The starting design is a helical minibinder of 74 residues, modelled against a largely helical face of the flagellar biosynthesis repressor FlbT from Alphaproteobacteria. All structures and binding effects described here are computed rather than measured.

Target: MTLKLTLKPGERIAINGAVLVNGDRRAVFAVENQARILREKDILRPHEADSPAKQIYLPIMMMALEPEEKERFLPHYEARLTEFAEAVTDAAALQTCARLAAAVANEEFYLALTLCRRLIEFEKTRLAHVA

Starting design: MSIEERARRKYAEVFDVPIPAENKELYGALFEEALESGDEEALEEAFRKLLEAKERFPGAIEVAKRIAEKLARQ

Predicted complex (target, then binder):
């Protein structure tokens, strides 16, 4: 399946670990084979990691972008996920943590990011209904 | 022995956690492709990757184990 990527002026995108910065005009690319893609909206800056789930996301994102640095970021990921999972009482969120941990153990970092986005959404929903 | 039963046993060997059948999320996630396809070669490949990850990244395996233990108590 061919994937069509449309990039806004100045947009950043990570493809298979390479970070591209688009020029000053809109660009369109066809990706003709399988690639691991991280759009700018999915790139988390360190100062933006202001919640427990985002603190898990950040080290996983770094491992996905810089595979040779995995040993540097694994301890941060481990600590943040452990803290989050210990606090979780919701069964569905805990199952997502389990799938996320399994994905990281299997070095499937892009899958782990997808699962971590579900934890971030869980936090938004939980915070919106906090009593 | 079914490929699901083999996956559950392989998971238990790495994590030292008995996993009730109803808690398929853990071993299923690790062996999902093999379980969906029923392919024993895919299962052996996934298991080899898990053993390599255990050797290279023991902390990540320990986190997965702690979550599995919490799920087993529910």
């Amino acid at each position: 399946m061919t994937l069509k990527l449309t990039l806004k002026p100045g947009e950043r995108i990570a493809i298979n670990g390479a970070v591209l910065v688009n020029g000053d005009r809109r660009a369109v690319f066809a990706v003709e084979n399988q690639a691991r893609i991280l759009r700018e909206k999915d790139i988390l800056r360190p100062h933006e990691a202001d919640s427990p789930a985002k603190q898990i996301y950040l080290p996983i994102m770094m491992m996905a972008l810089e595979p040779e640095e995995k040993e540097r970021f694994l301890p941060h990921y481990e600590a943040r996920l452990t803290e989050f999972a210990e606090a979780v009482t919701d069964a569905a969120a805990l199952q997502t943590c389990a799938r996320l941990a399994a994905a990281v153990a299997n070095e499937e970092f892009y899958l782990a990011l997808t699962l971590c986005r579900r934890l971030i959404e869980f936090e938004k929903t939980r915070l919106a209904h906090v009593a | 022995m079914s490929i699901e039963e083999r996956a559950r046993r392989k998971y238990a060997e790495v994590f030292d956690v008995p996993i009730p059948a109803e808690n398929k999320e853990l071993y299923g996630a690790l062996f999902e492709e093999a379980l969906e396809s029923g392919d024993e070669e895919a299962l052996e490949e996934a298991f080899r990757k898990l053993l390599e990850a255990k050797e290279r990244f023991p902390g990540a395996i320990e986190v997965a184990k702690r979550i599995a233990e919490k799920l087993a108590r529910q």

The binder's helix 4 lays V63, A64, I67 and L71 along a mostly nonpolar strip of the target that includes L81, A85, L94, A98 and A101. From the same helix, K70 hydrogen bonds to the target's backbone and R66 forms a salt bridge with target E86. Helix 2 runs alongside, with L30 against target A102 and N106, and E32 paired with target R99. Binder R56, in helix 3, and F57, in the following loop, both meet target E107. Each round mutates the parent, meaning the best design so far.

Round 1 brings I61→V/A64→F to helix 4, and the design is predicted to bind the target better. Position 61 only grazes target A105 with either side chain. Binder A64 reaches just target A101, whereas F64 spreads over A98, A101 and A102. These alanines leave a low, nonpolar surface that a ring can cover, so F64 is the likelier contributor, though the mutations are not separated. Both carry forward in the new parent.

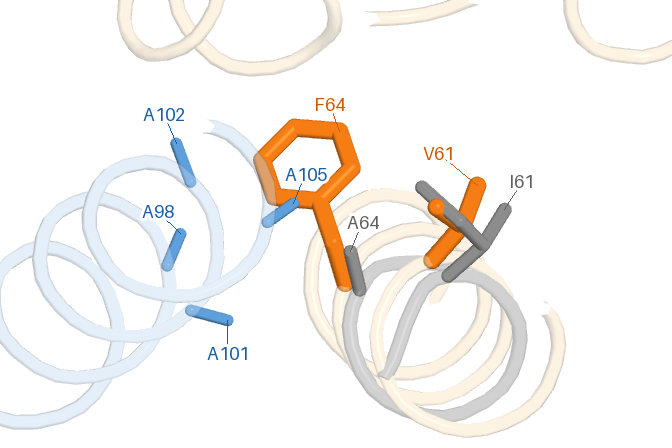
I61→V/A64→F beside target A98, A101, A102 and A105, with old side chains in gray, new ones in orange and target residues in blue. Throughout, dashed lines are the polar contacts of just the one model drawn; only those that persist from model to model count as bonds in the text.

In round 2, L50→A in helix 3 is a probable impairment, and a large one. The parent's leucine rests on target A105, and with alanine there the binder can no longer be placed reliably. A methyl group is presumably too short to bridge the gap to the target. L50 stays.

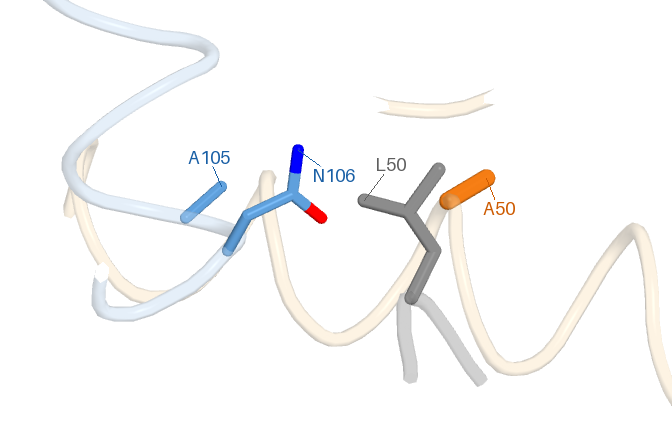
L50→A near target A105 and N106, with the variant superimposed on the parent's pose.

After V63→N/I67→L in round 3, the modelled interface is much less stable. On helix 4, V63 lies against target E78 and L81, while I67 nestles among target L81, A85, L94, C97 and A98. Polar N63 finds no lasting partner, L67 merely brushes target L94, and binder K70 loses its hydrogen bond to the backbone of target E86. The pair appears to unseat the helix and is dropped.

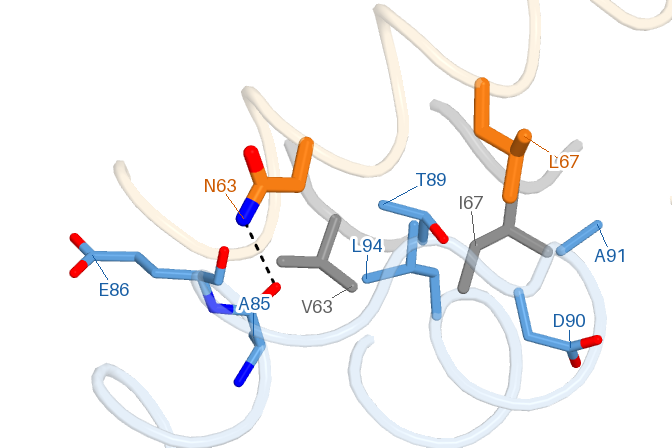
V63→N/I67→L with target A85, E86, T89, D90, A91 and L94, the parent superimposed on the variant's pose.

Round 4 tries F64→Q/L71→M, also in helix 4, and predicted binding is far worse. M71 keeps leucine's contacts with target L94 and Q95. Q64 still covers the same target alanines and even adds hydrogen bonds to the backbone of A98 and A102, so the contacts alone do not explain the loss. Burying an amide may cost more than those bonds repay, but the methionine could share the blame.

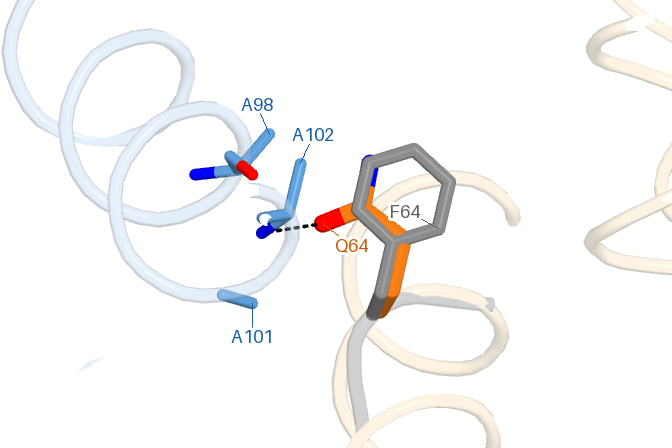
F64→Q against target A98, A101 and A102.

G59→Y, in round 5, probably impairs binding severely. The glycine sits at the start of helix 4, just within reach of target E78, and the tyrosine variant yields no convincing complex. There may be no room for a ring, or the turn into the helix may need glycine's backbone freedom.

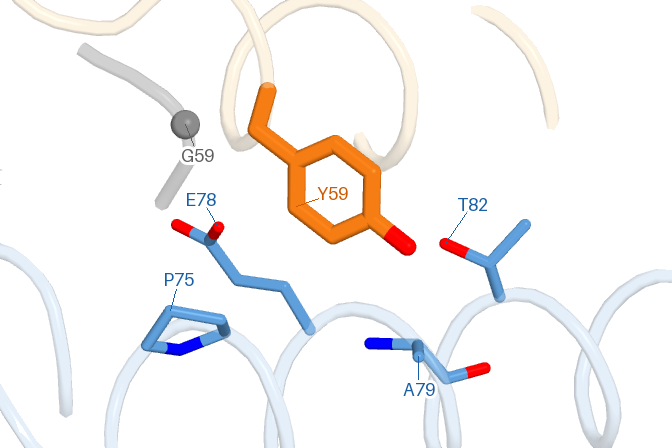
G59→Y near target P75, E78, A79 and T82.

With R66→Q in round 6, the interface is plausibly as stable as before. In the current parent this helix 4 arginine no longer shows the starting design's salt bridge and only skims target T82, as does glutamine. Its charge seems to contribute little, and with nothing gained the parent stands.

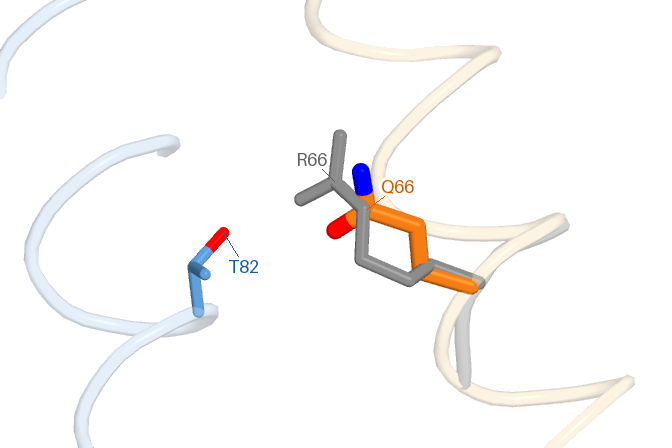
R66→Q beside target T82.

Round 7 pairs helices 2 and 4 in L30→I/I67→A, which is expected to make the design bind far worse. In the parent, L30 touches target A102 and I67 fills the hollow around target L81 and C97, but the variant has no dependable placement. Alanine would leave much of that hollow empty, a reasonable explanation that cannot be disentangled here from the change at 30.

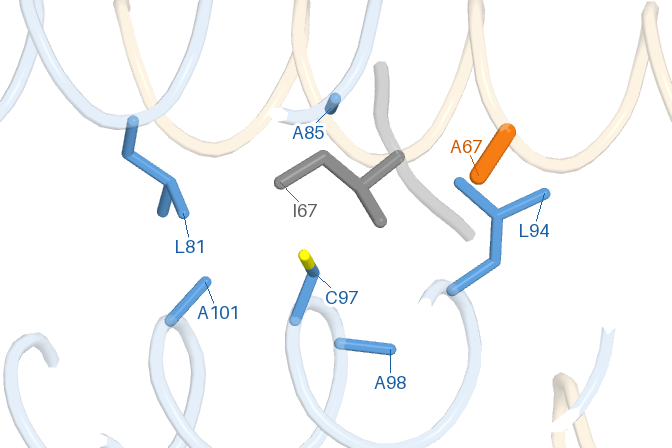
I67→A among target L81, A85, L94, C97, A98 and A101.

In round 8, F64→V is a probable heavy loss for binding. The ring that spans target A98, A101 and A102 gives way to a short, branched side chain, and the binder's position becomes uncertain. As a single mutation, this suggests that being nonpolar is not enough at 64. Phenylalanine's reach likely matters, and valine is also a poorer helix former.

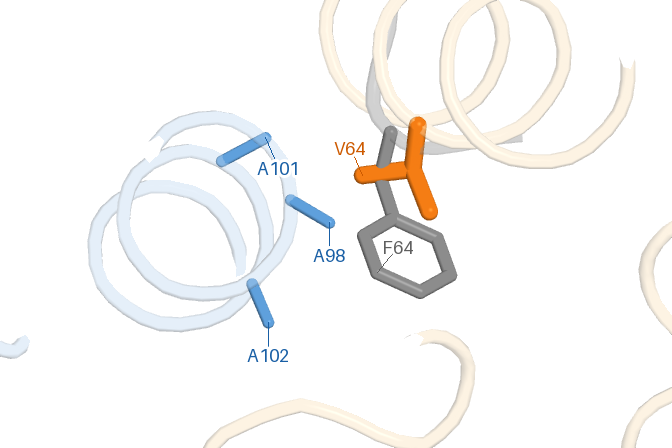
F64→V over target A98, A101 and A102.

Round 9 takes I67→L alone, and the computed interface is far less stable. Isoleucine's fit among target L81, A85, L94, C97 and A98 is replaced by no well-defined arrangement. The two residues are isomers, so the hollow seems to select for shape. This mutation could also account for round 3 without any help from N63.

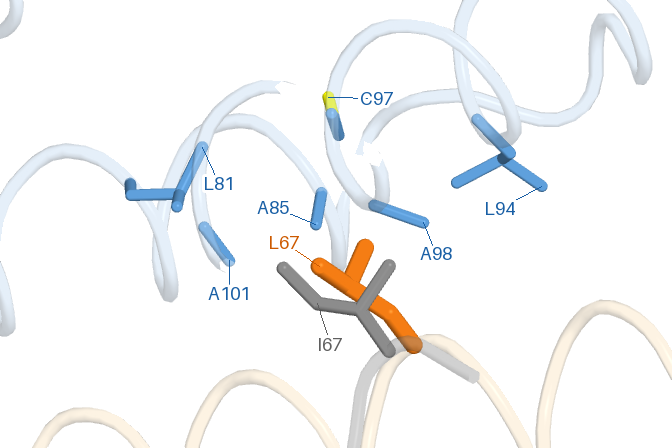
I67→L among target L81, A85, L94, C97, A98 and A101.

A29→D/G59→N, in round 10, makes predicted binding much weaker. On helix 2, A29 lies against target R99, whereas D29 forms a salt bridge with it and touches target L111. Binder E25 also engages R99, binder L26 meets target A98, and N59 remains at the fringe of target E78. These added contacts do not explain the result, though they may reflect a shifted pose, and losing the glycine may carry its own cost.

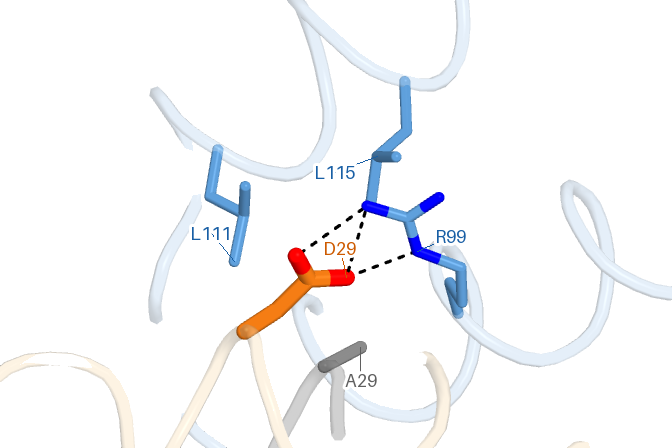
A29→D with target R99, L111 and L115, the parent superimposed on the variant's pose.

Round 11 introduces L50→N/Q74→M, a probable major impairment. Position 50 trades nonpolar contact with target A105 for a hydrogen bond to target N106, while binder A60 gains contact with A105. At the binder's C terminus, M74 settles on target A91, where glutamine only skirts T89, A91 and L94. Losing the leucine would fit round 2, although neither mutation is tested alone.

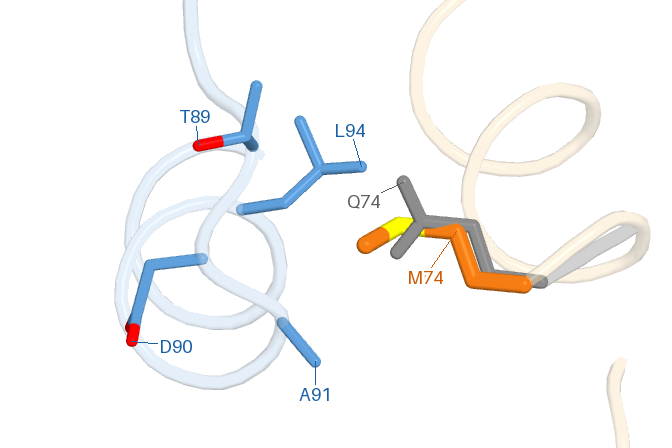
Q74→M near target T89, D90, A91 and L94.

After L30→M/K70→R in round 12, the interface is predicted to be much less stable. M30 keeps the contact with target A102. Binder K70 hydrogen bonds to the backbone of target A85, E86 and V88, and arginine retains A85 and V88 but loses E86, while both side chains lean on target L94. Lysine's compact ammonium group may better suit the carbonyls at the end of this target helix, though the methionine's part is unknown.

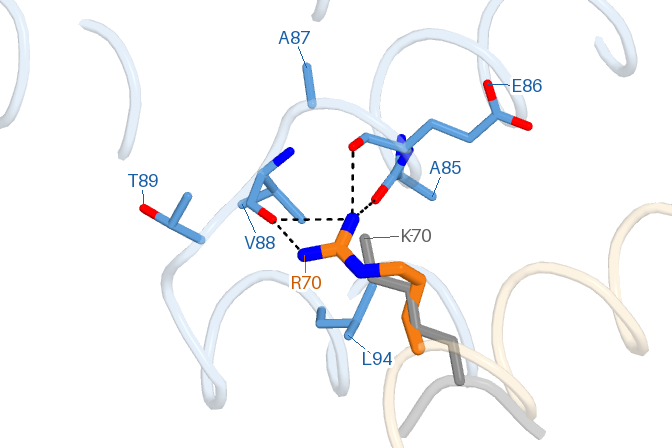
Binder K70→R beside target A85, E86, A87, V88, T89 and L94.

Round 13 tests L30→F/A60→L, and the design is expected to bind worse. F30 stays on target A102 and adds a backbone hydrogen bond to N106. Early in helix 4, L60 keeps alanine's backbone hydrogen bond to target E78 and also reaches target L74, Y77 and A105. Nothing in these contacts accounts for the decline, though the extra bulk might strain the fit.

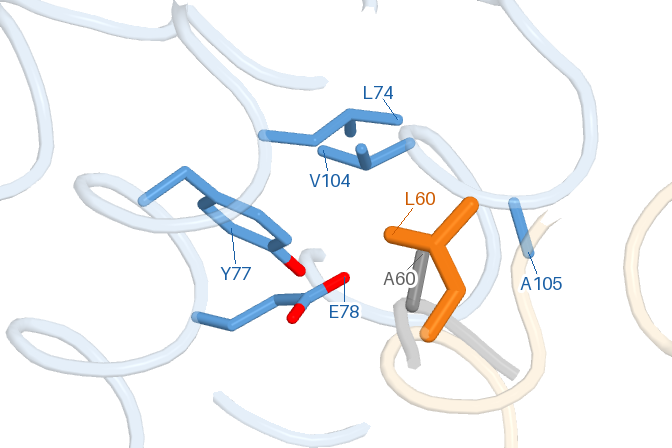
A60→L among target L74, Y77, E78, V104 and A105.

K49→R/Q74→N, in round 14, is probably a large setback for binding. In the parent, K49 of helix 3 hardly reaches target N106, and the terminal Q74 is similarly loose against target T89, A91 and L94. Yet the variant cannot be positioned with confidence, an effect that such light contacts leave unexplained.

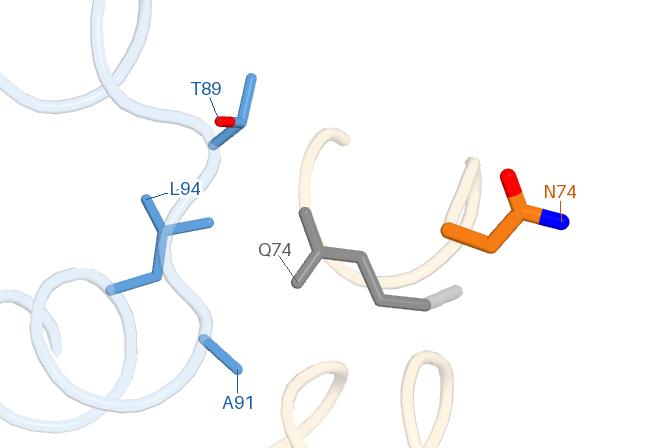
Q74→N near target T89, A91 and L94.

With A29→Q in round 15, the modelled interface is far less stable. Alanine sits against target R99, whereas glutamine gives up that contact and meets target L111. Aspartate also reaches L111 in round 10, so a larger, polar residue here may push helix 2 out of its preferred position. The parent is still the design from round 1.

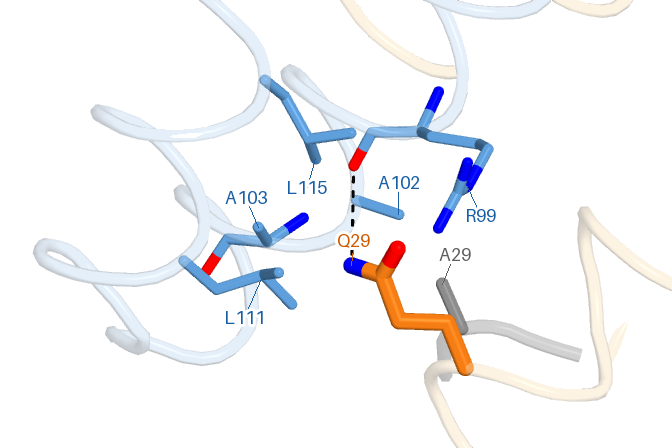
A29→Q with target R99, A102, A103, L111 and L115, the parent superimposed on the variant's pose.

Round 16 changes the start of helix 4 with G59→N/A60→I, and predicted binding falls sharply. Both parent residues lie by target E78, A60 through a backbone hydrogen bond, and the variant has no trustworthy binding mode. Every design lacking G59 has fared much worse, which points toward the glycine, although a branched residue at 60 could also crowd the site.

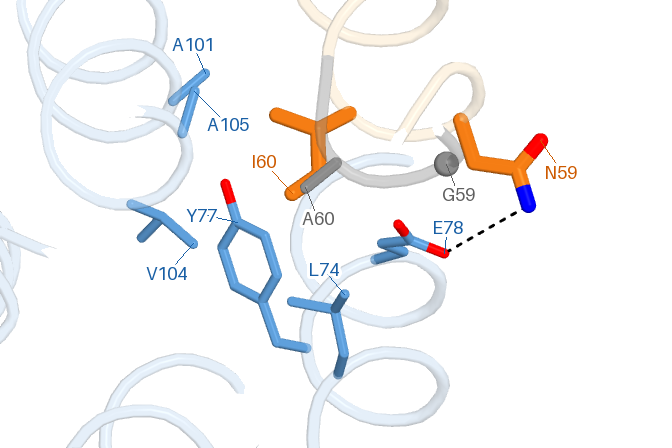
G59→N/A60→I near target L74, Y77, E78, A101, V104 and A105.

In round 17, L50→F is a probable improvement, and a large one. Leucine reaches only target A105, while phenylalanine covers A102, A105 and N106. Around it, binder A29 gains packing against target A98, E32 against R99 and K49 against N106, while binder L30 leaves target A102. The ring appears to take over that patch and draw helices 2 and 3 in more snugly. The mutation is kept.

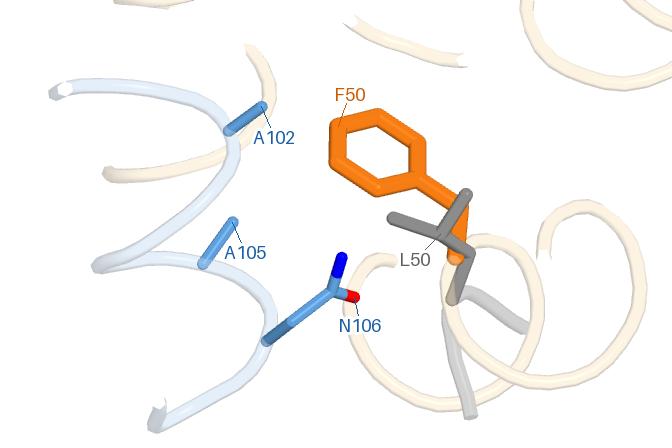
L50→F against target A102, A105 and N106.

The best design overall carries L50→F/I61→V/A64→F. It is predicted to bind far better than the starting design, and its interface is modelled with confidence.

Final design: MSIEERARRKYAEVFDVPIPAENKELYGALFEEALESGDEEALEEAFRKFLEAKERFPGAVEVFKRIAEKLARQ

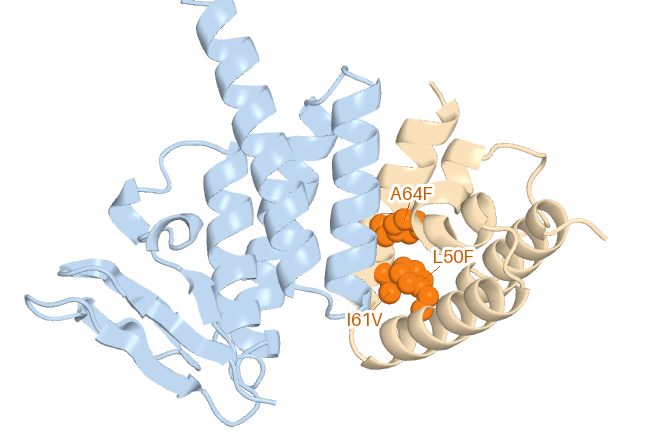
The whole final complex, with the target in pale blue, the binder in pale orange and the side chains of F50, V61 and F64 as orange spheres.

The predictions favor broad nonpolar side chains over the target's alanine-rich helix, with binder F64 on A98, A101 and A102, and binder F50 on A102, A105 and N106. They also favor isoleucine specifically at 67, in the hollow beside target L81 and C97, flanked in the best design by V63 and L71. Polar contacts surround this core: binder K70 holds the backbone of target A85, E86 and V88, while binder E32, K49 and R56 pair with target R99, E108 and E107, respectively. Most of these polar contacts were not tested individually.

Small residues are the preferred choice at binder A29 and G59, and less certainly at A60, while position 66 tolerates glutamine. The predictions argue against shrinking 50 or 64, reshaping 67, or exchanging nonpolar packing for polar side chains, even when those add a hydrogen bond or a salt bridge.